The surface we are looking at belongs to a PadR family transcriptional regulator from Herbiconiux, and our sequence may be just one domain of it. The binder, an antibody Fv, covers a patch of helices, strands and loops where charged side chains mingle with aromatic rings. Every structure and outcome here comes from computer prediction, with nothing measured.

Here is the target: MEPLQRVTPPTVDVLALLLESAGPAFGLDIMKRSGRPSGTVYPILERLERQGWITSEWEEHTDTQLRRRRLYTFTPEGAAAARALLAAHPRP

And here is the starting antibody: VH: EVQLQQSGAELVKPGASVKLSCTASGFTGNLNHIHWVKQRPEQGLEWIGRINLRSGLTKYDPKFQGKATITADTSSNAAYLQLSSLTSEDTAVYFCARGVFYLEYWGQGTLVTVSS VL: DIVLTQSPASLAVSLGQRATISCRASESLILEDINVLHWYQQKPGQPPKLLIYRASDLASGIPTRFSGSGSRTDFTLTINPVEADDVATYYCQQGVTSTLAFGGGTKLEIK

Structure prediction before any mutation:
């Protein structure tokens, strides 16, 4: 797992929402709950996965025409790092 | 810099099996998905399948189910492609690539030649 | 399964001119409001190289004369101006479902 080079408010929001989820979270739900556009949230999720904070899989029975959903889950080390980061960067 | 190093060329007989390897180097263990892609001579790219190195979960194109088996060894940052019951249709270059939605890093490819 | 149809299968373009390559999908390539359609360049004897991701985002180190556009089912790769180094085969690829798929490829030549 690689540490984040910059800690931005959108990234803090995404990490907080992922931690609040009991288990896997859908990207669309993160976008809705953060109030941030997909052009902001999706690159953050991609970077977090690339850096080893989270991992993702497709929902097994997703209809490709109606709904396509990706489930995001913290890695163990990612969850620990996110809790530490949020303790240092309280949300308003 | 991340590099994907693939095993060397294989010359094999029809009916045999072969196991190809793909190892990440210059990378600190943050592999997520490794994909395998087939390219026959003078032909296009065919996605075979992928493995999530953290979960071990695999997914295959239906036409490669029964032909291809993708495995991984997370301790060595390696993925493997096993091809069974080889025929001349399996003669191709096999690439490994890293990515989730798009394939950012590609190995150099491994030529498999099936010849009697 | 999502089918990607590239056109033309091959084209010849003069140096300095514009090349336009089309990729058409049998289903929408939208995932969470993102177009999950990518473009690759493959030169003979080499692995593919990522050019464009998410329909229009330029990959690291790729010249700005490459651009992508389109949405949902209709996508375009544009090379302007075409240079001699651009002789290659170009592939589109969808990642909107758990099974990836490539287009059939478009071979670009200099005339």
């Amino acid at each position: 797992m690689e540490p984040l080079q910059r800690v931005t408010p959108p990234t803090v929001d995404v990490l907080a929402l992922l931690l609040e989820s009991a288990g896997p979270a859908f990207g669309l739900d993160i976008m809705k709950r953060s109030g941030r556009p997909s052009g902001t949230v999706y690159p953050i999720l991609e970077r977090l996965e690339r850096q080893g904070w989270i991992t993702s899989e497709w929902e097994e029975h997703t209809d490709t025409q109606l709904r396509r959903r990706r489930l995001y889950t913290f890695t163990p080390e990612g969850a620990a790092a996110a809790r530490a980061l949020l303790a240092a960067h309280p949300r308003p | 810099e991340v590099q994907l190093q693939q095993s060397g060329a294989e010359l094999v007989k029809p009916g045999a099996s072969v196991k190809l390897s793909c190892t990440a180097s210059g990378f600190t263990g943050n592999l997520n998905h490794i994909h395998w892609v087939k390219q026959r001579p003078e032909q296009g790219l065919e996605w075979i399948g992928r493995i999530n190195l953290r979960s071990g979960l695999t997914k295959y194109d239906p036409k490669f189910q029964g032909k291809a088996t993708i495995t991984a060894d997370t301790s060595s940052n390696a993925a493997y492609l096993q091809l069974s019951s080889l025929t001349s249709e399996d003669t191709a270059v096999y690439f490994c690539a890293r990515g989730v939605f798009y394939l950012e890093y590609w190995g150099q490819g491994t030529l498999v030649t099936v010849s009697s | 399964d999502i089918v990607l149809t590239q056109s033309p299968a091959s084209l010849a373009v003069s140096l300095g001119q514009r090349a336009t390559i089309s990729c058409r999908a049998s289903e929408s390539l939208i995932l969470e409001d993102i177009n999950v359609l990518h473009w690759y360049q493959q030169k003979p004897g080499q692995p593919p190289k990522l050019l464009i991701y998410r329909a229009s985002d330029l990959a690291s180190g790729i010249p700005t004369r490459f651009s992508g556009s389109g949405s949902r089912t209709d996508f375009t790769l544009t090379i302007n101006p075409v240079e001699a180094d651009d002789v290659a085969t170009y592939y589109c690829q969808q990642g909107v479902t758990s099974t990836l798929a490539f287009g059939g490829g478009t071979k670009l030549e200099i005339k």

Numbering runs sequentially along each chain, without an antibody numbering scheme. Antibody residues are marked heavy-chain or light-chain, and their partners belong to the target. We compare each mutant with the baseline, the best design so far.

## Mutant 1: heavy-chain H33Y

We begin in CDR-H1 with heavy-chain H33Y, which comes out behind in the prediction. The histidine hydrogen-bonds to the backbone of target S56, on a strand. The bulkier tyrosine may not fit that geometry, but the mutant has no reliable modelled placement to check.

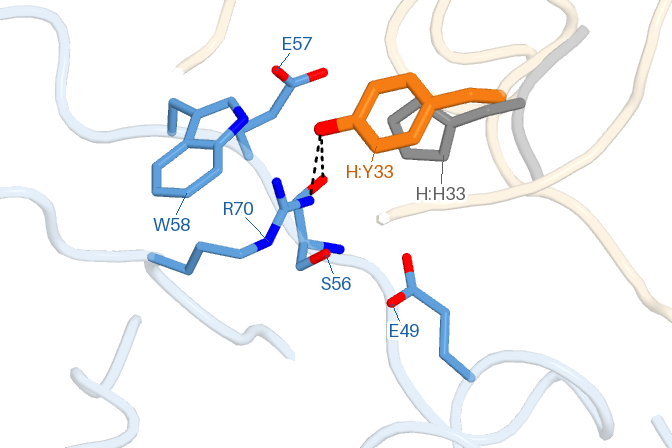
Heavy-chain H33Y near target S56, E57 and W58, with the old side chain gray, the new one orange and the target blue. Only one of the repeated predictions is pictured each time, with dashes for its possible hydrogen bonds; the description keeps to bonds found in a majority of the models.

## Mutant 2: heavy-chain E104G

With heavy-chain E104G, in CDR-H3, the modelled interface deteriorates sharply. Glycine cannot make the glutamate's salt bridge to target R50, and it may also loosen the loop. The prediction settles on no convincing arrangement, so we cannot separate those effects.

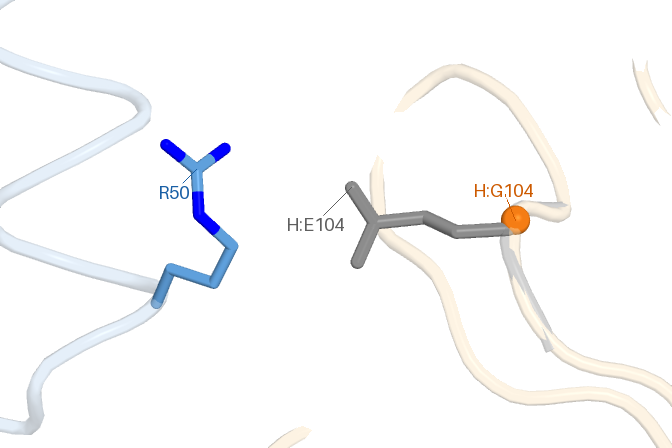
Heavy-chain E104G near target R50, with the mutant laid onto the earlier design's pose.

## Mutant 3: light-chain V36R

Light-chain V36R, in CDR-L1, scores above the baseline. Valine has no steady partner, whereas the long, positive arginine forms a salt bridge with E46 on a target helix, a likely source of the gain. Nearby, light-chain E32 and D33 gain hydrogen bonds to target Y72 and S38.

Some contacts go, including the heavy-chain E104 salt bridge, so that bridge appears dispensable here. We carry the arginine forward.

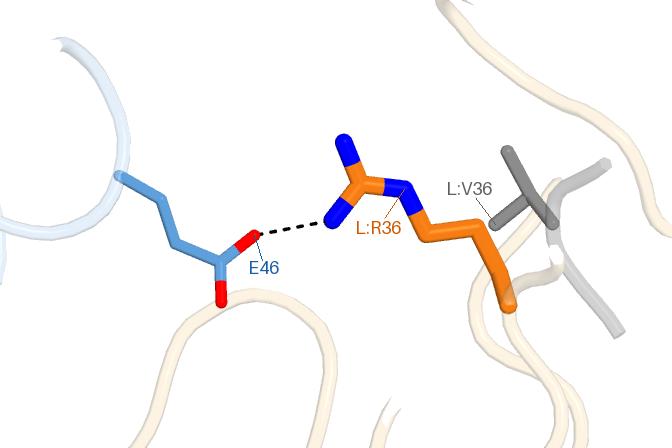
Light-chain V36R beside target E46.

## Mutant 4: light-chain I34L and G95S

Light-chain I34L and G95S together come out ahead in the prediction. In CDR-L1, isoleucine rests against target Y42 and P43, and leucine keeps the P43 contact. In CDR-L3, serine brushes target W58, where glycine has no lasting contact. The heavy-chain E104 salt bridge also returns. We cannot credit either replacement alone, and both join the baseline.

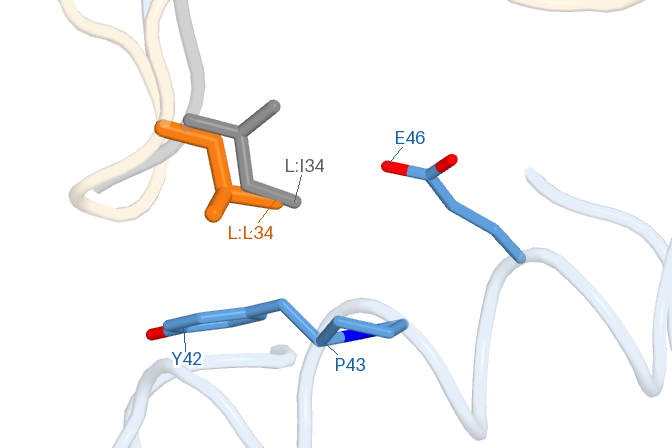
Light-chain I34L near target Y42, P43 and E46.

## Mutant 5: light-chain E32Y

Light-chain E32Y, in CDR-L1, is expected to be a much weaker binder. The glutamate lies against target Y42, R70 and Y72, and hydrogen-bonds to Y72. Tyrosine keeps Y42 and R70, even bonding to the R70 backbone, but loses Y72. I infer that a ring is a poor substitute for a flexible acid between these tyrosines and a positive arginine.

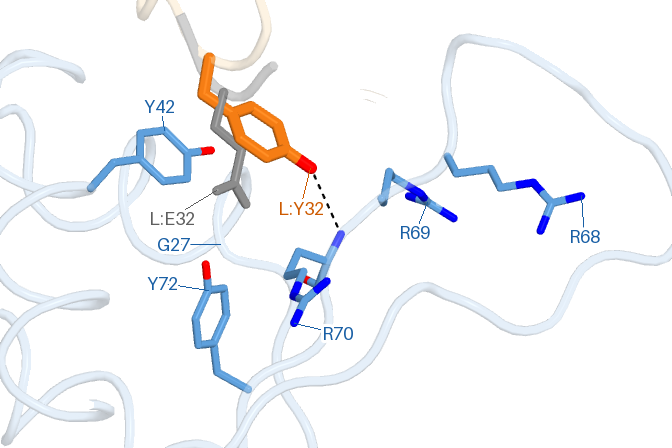
Light-chain E32Y among target Y42, R70 and Y72.

## Mutant 6: heavy-chain G29K and V100T

The modelled interface improves with heavy-chain G29K and V100T. Position 29, in CDR-H1, has no consistent target contact before or after. In CDR-H3, threonine keeps valine's packing against target E49 and adds a hydrogen bond. A hydroxyl on a side chain of similar shape plausibly suits that acid, although the lysine may contribute too. We keep both.

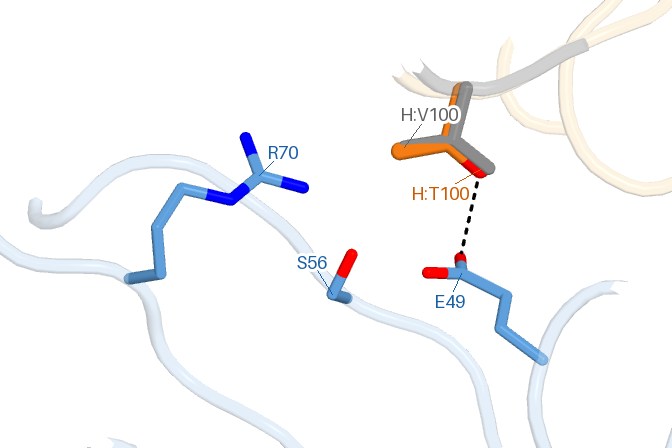
Heavy-chain V100T near target E49, S56 and R70.

## Mutant 7: heavy-chain R54K and light-chain T97S

Heavy-chain R54K with light-chain T97S scores about level with the baseline. In CDR-H2, lysine preserves arginine's packing on target T75 and its salt bridge to E77, suggesting that either long, positive side chain serves. In CDR-L3, serine grazes target W58 as threonine does, and also R68. The baseline stays.

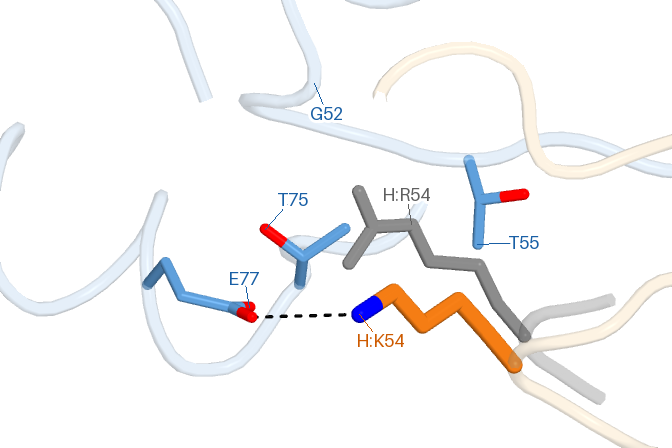
Heavy-chain R54K near target T75 and E77.

## Mutant 8: light-chain D33T

Light-chain D33T falls far behind in the prediction. Both aspartate and threonine touch and hydrogen-bond to target S38, so this CDR-L1 residue's own contacts do not explain the drop. Its neighbours suffer, though: light-chain E32 loses target R70, and light-chain L34 loses P43. Perhaps aspartate helps hold the loop in position.

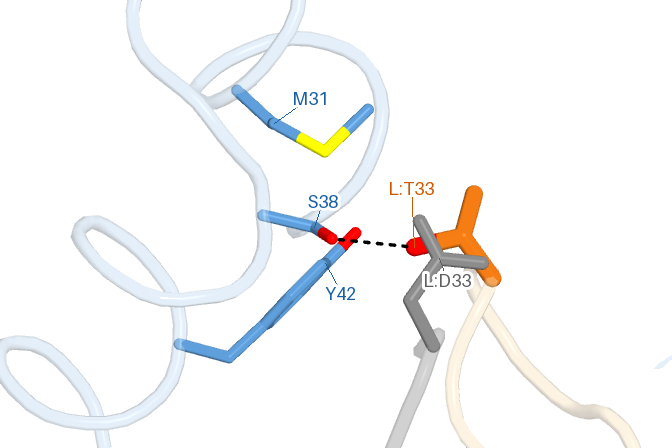
Light-chain D33T near target M31, S38 and Y42.

## Mutant 9: heavy-chain T100E

Heavy-chain T100E scores far below the baseline. Threonine's hydrogen bond to target E49 gives way to a negative charge pressed against another negative charge. Repulsion is the likely problem, and the damage spreads, with heavy-chain H33 and N52 losing hydrogen bonds to target S56 and T55.

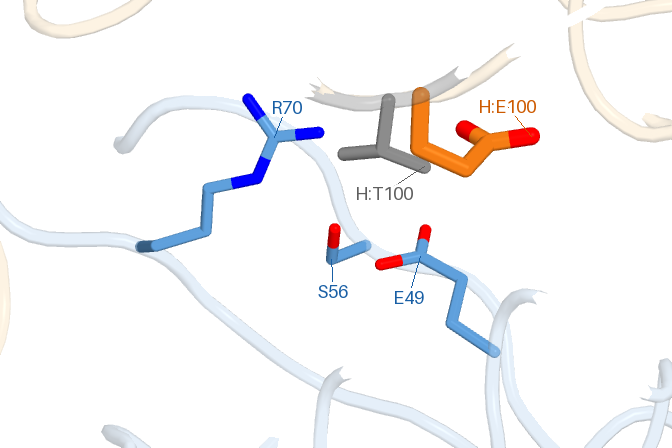
Heavy-chain T100E near target E49, S56 and R70.

## Mutant 10: heavy-chain F101V and light-chain R36S

Combining heavy-chain F101V with light-chain R36S gives a much weaker predicted binder. The CDR-H3 phenylalanine spans target E46 and R70, while the smaller valine reaches only R70. Serine forfeits the arginine's salt bridge to E46. Both replacements thus withdraw from the same glutamate, and we cannot divide the cost between them.

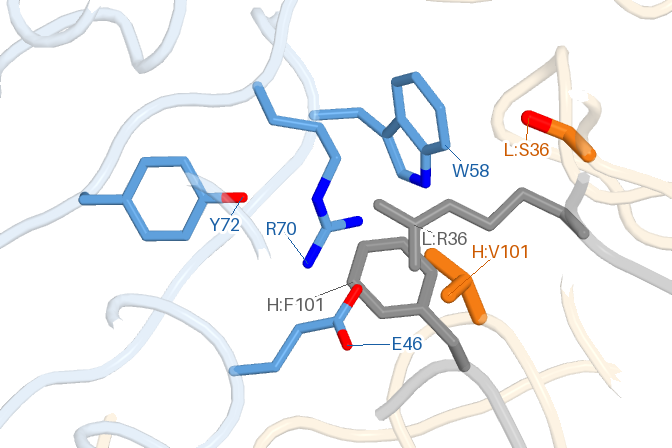
Heavy-chain F101V and light-chain R36S near target E46 and R70.

## Mutant 11: light-chain S28K and E32Y

Under light-chain S28K and E32Y, the modelled interface deteriorates badly. The CDR-L1 serine's backbone hydrogen-bonds to target R67, whereas the lysine holds no steady contact. Tyrosine retains only Y42 among the glutamate's target partners. Since E32Y is costly alone, we learn little about the lysine.

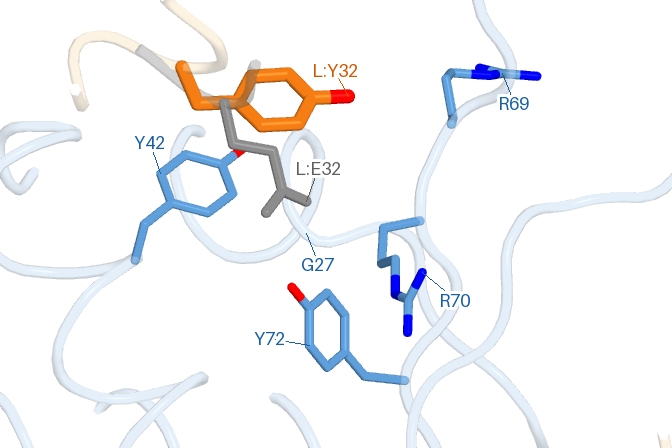
Light-chain E32Y near target Y42, R70 and Y72.

## Mutant 12: heavy-chain T100D and light-chain L31A

Heavy-chain T100D plus light-chain L31A comes out far behind in the prediction. Aspartate gains a salt bridge to target R70, but trades the hydrogen bond to E49 for a like-charge encounter, echoing the glutamate here. In CDR-L1, alanine gives up leucine's packing on target W58 and R70. Either change could hurt.

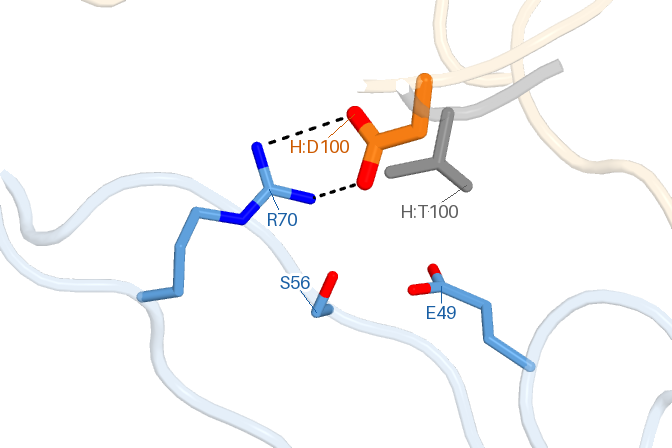
Heavy-chain T100D near target E49 and R70.

## Mutant 13: light-chain E32F and T97I

Light-chain E32F and T97I score far below the baseline. Phenylalanine lies against target Y42, W58 and R70, but has no polar group to replace the glutamate's bond to Y72. Isoleucine only skims W58, like threonine. Given the tyrosine results, I suspect position 32, though this pair does not isolate it.

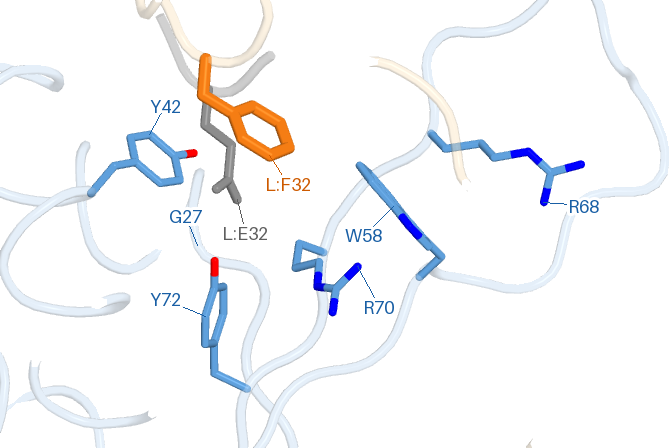
Light-chain E32F among target Y42, W58, R70 and Y72.

## Mutant 14: heavy-chain F101N and light-chain T97F

We expect a much weaker binder from heavy-chain F101N with light-chain T97F. Asparagine hydrogen-bonds to target E46 and R70, where phenylalanine packs. The new light-chain ring meets target Q65, L66 and R67 instead of brushing W58, while light-chain E32 and L34 lose packing. The new contacts apparently fail to offset the losses, and either replacement could be responsible.

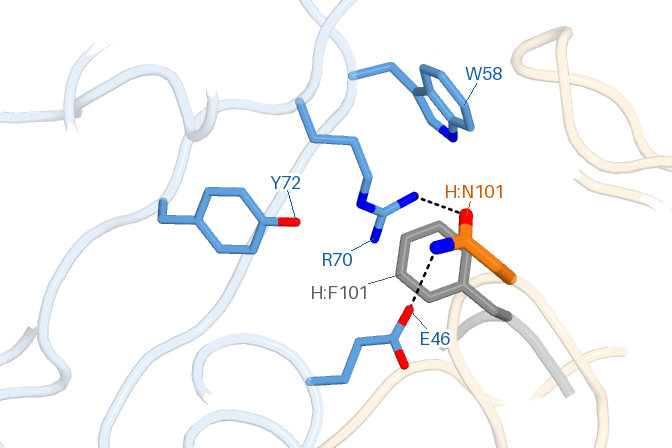
Heavy-chain F101N near target E46 and R70.

## Mutant 15: heavy-chain N32D

Heavy-chain N32D, in CDR-H1, leaves the prediction essentially unchanged. Asparagine hydrogen-bonds to the backbone of target I54. Aspartate bonds to T55 instead and sits against the like-charged E49. The new bond may balance the repulsion, so an acid near E49 is not always costly. We retain the asparagine.

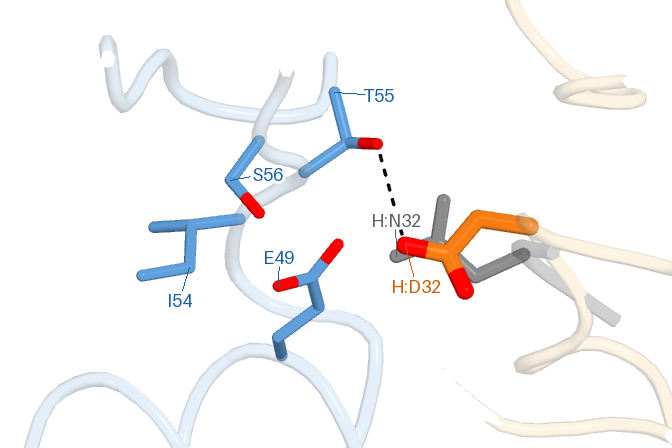
Heavy-chain N32D near target E49, I54 and T55.

## Mutant 16: light-chain L31G and S98R

Light-chain L31G with S98R scores below the baseline. Glycine loses leucine's packing on target W58 and R70, and neighbouring light-chain E32 loses its packing on R70 and Y72. In CDR-L3, arginine contacts W58 just as serine does. The missing leucine is a plausible cause, but again it is not changed alone.

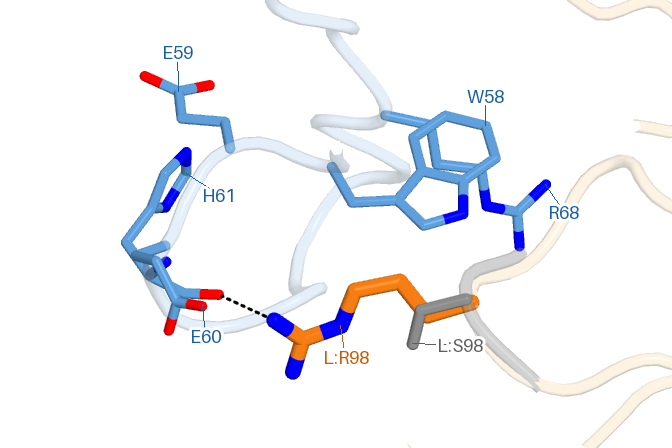
Light-chain S98R near target W58, E59 and R68.

## Mutant 17: light-chain E32Y

Light-chain E32Y, alone on the current baseline, comes out far behind in the prediction. Tyrosine again touches target Y42 and R70 and bonds to the R70 backbone, while the glutamate's link to Y72 disappears. Heavy-chain T100 also loses its hydrogen bond to target E49. The penalty therefore holds on both baselines tested.

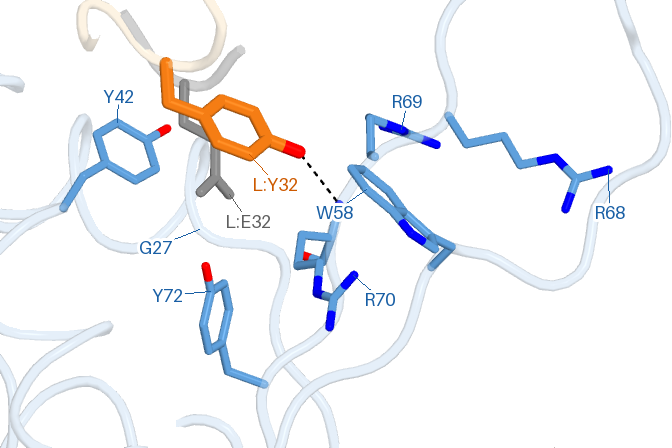
Light-chain E32Y near target Y42, R70 and Y72.

## The design and its target

Our best design is mutant 6, carrying heavy-chain G29K and V100T with light-chain I34L, V36R and G95S. It scores far above the start, and its interface is predicted with confidence.

Here is its sequence: VH: EVQLQQSGAELVKPGASVKLSCTASGFTKNLNHIHWVKQRPEQGLEWIGRINLRSGLTKYDPKFQGKATITADTSSNAAYLQLSSLTSEDTAVYFCARGTFYLEYWGQGTLVTVSS VL: DIVLTQSPASLAVSLGQRATISCRASESLILEDLNRLHWYQQKPGQPPKLLIYRASDLASGIPTRFSGSGSRTDFTLTINPVEADDVATYYCQQSVTSTLAFGGGTKLEIK

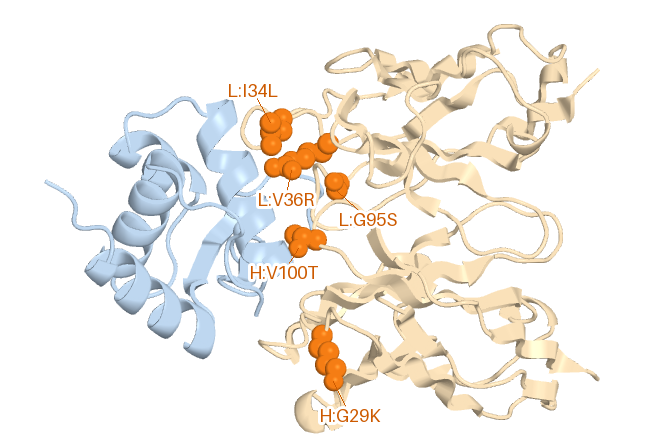
The whole final complex, with the target pale blue, the binder pale orange and side chains that differ from the start as orange spheres.

So what does this target want? The predictions favor positive side chains facing its exposed acids: arginine at light-chain 36 joining light-chain R54 at target E46, and arginine or lysine at heavy-chain 54 for target E77. Against target E49, they favor a small, neutral residue at heavy-chain 100, with threonine offering a hydrogen bond.

In CDR-L1, they favor glutamate at light-chain 32, among target Y42, R70 and Y72, and aspartate at light-chain 33 against S38. Along the target strand from T55 to E57, heavy-chain H33 and N52 supply hydrogen bonds. Hydrophobic packing from heavy-chain F101 and light-chain L31 and L34 also looks favorable, although that evidence comes only from paired replacements.

The predictions argue against rings at light-chain 32, acids at heavy-chain 100, threonine at light-chain 33, tyrosine at heavy-chain 33 and glycine at heavy-chain 104. Overall, they favor well-matched charges, and new contacts that leave the existing ones largely in place.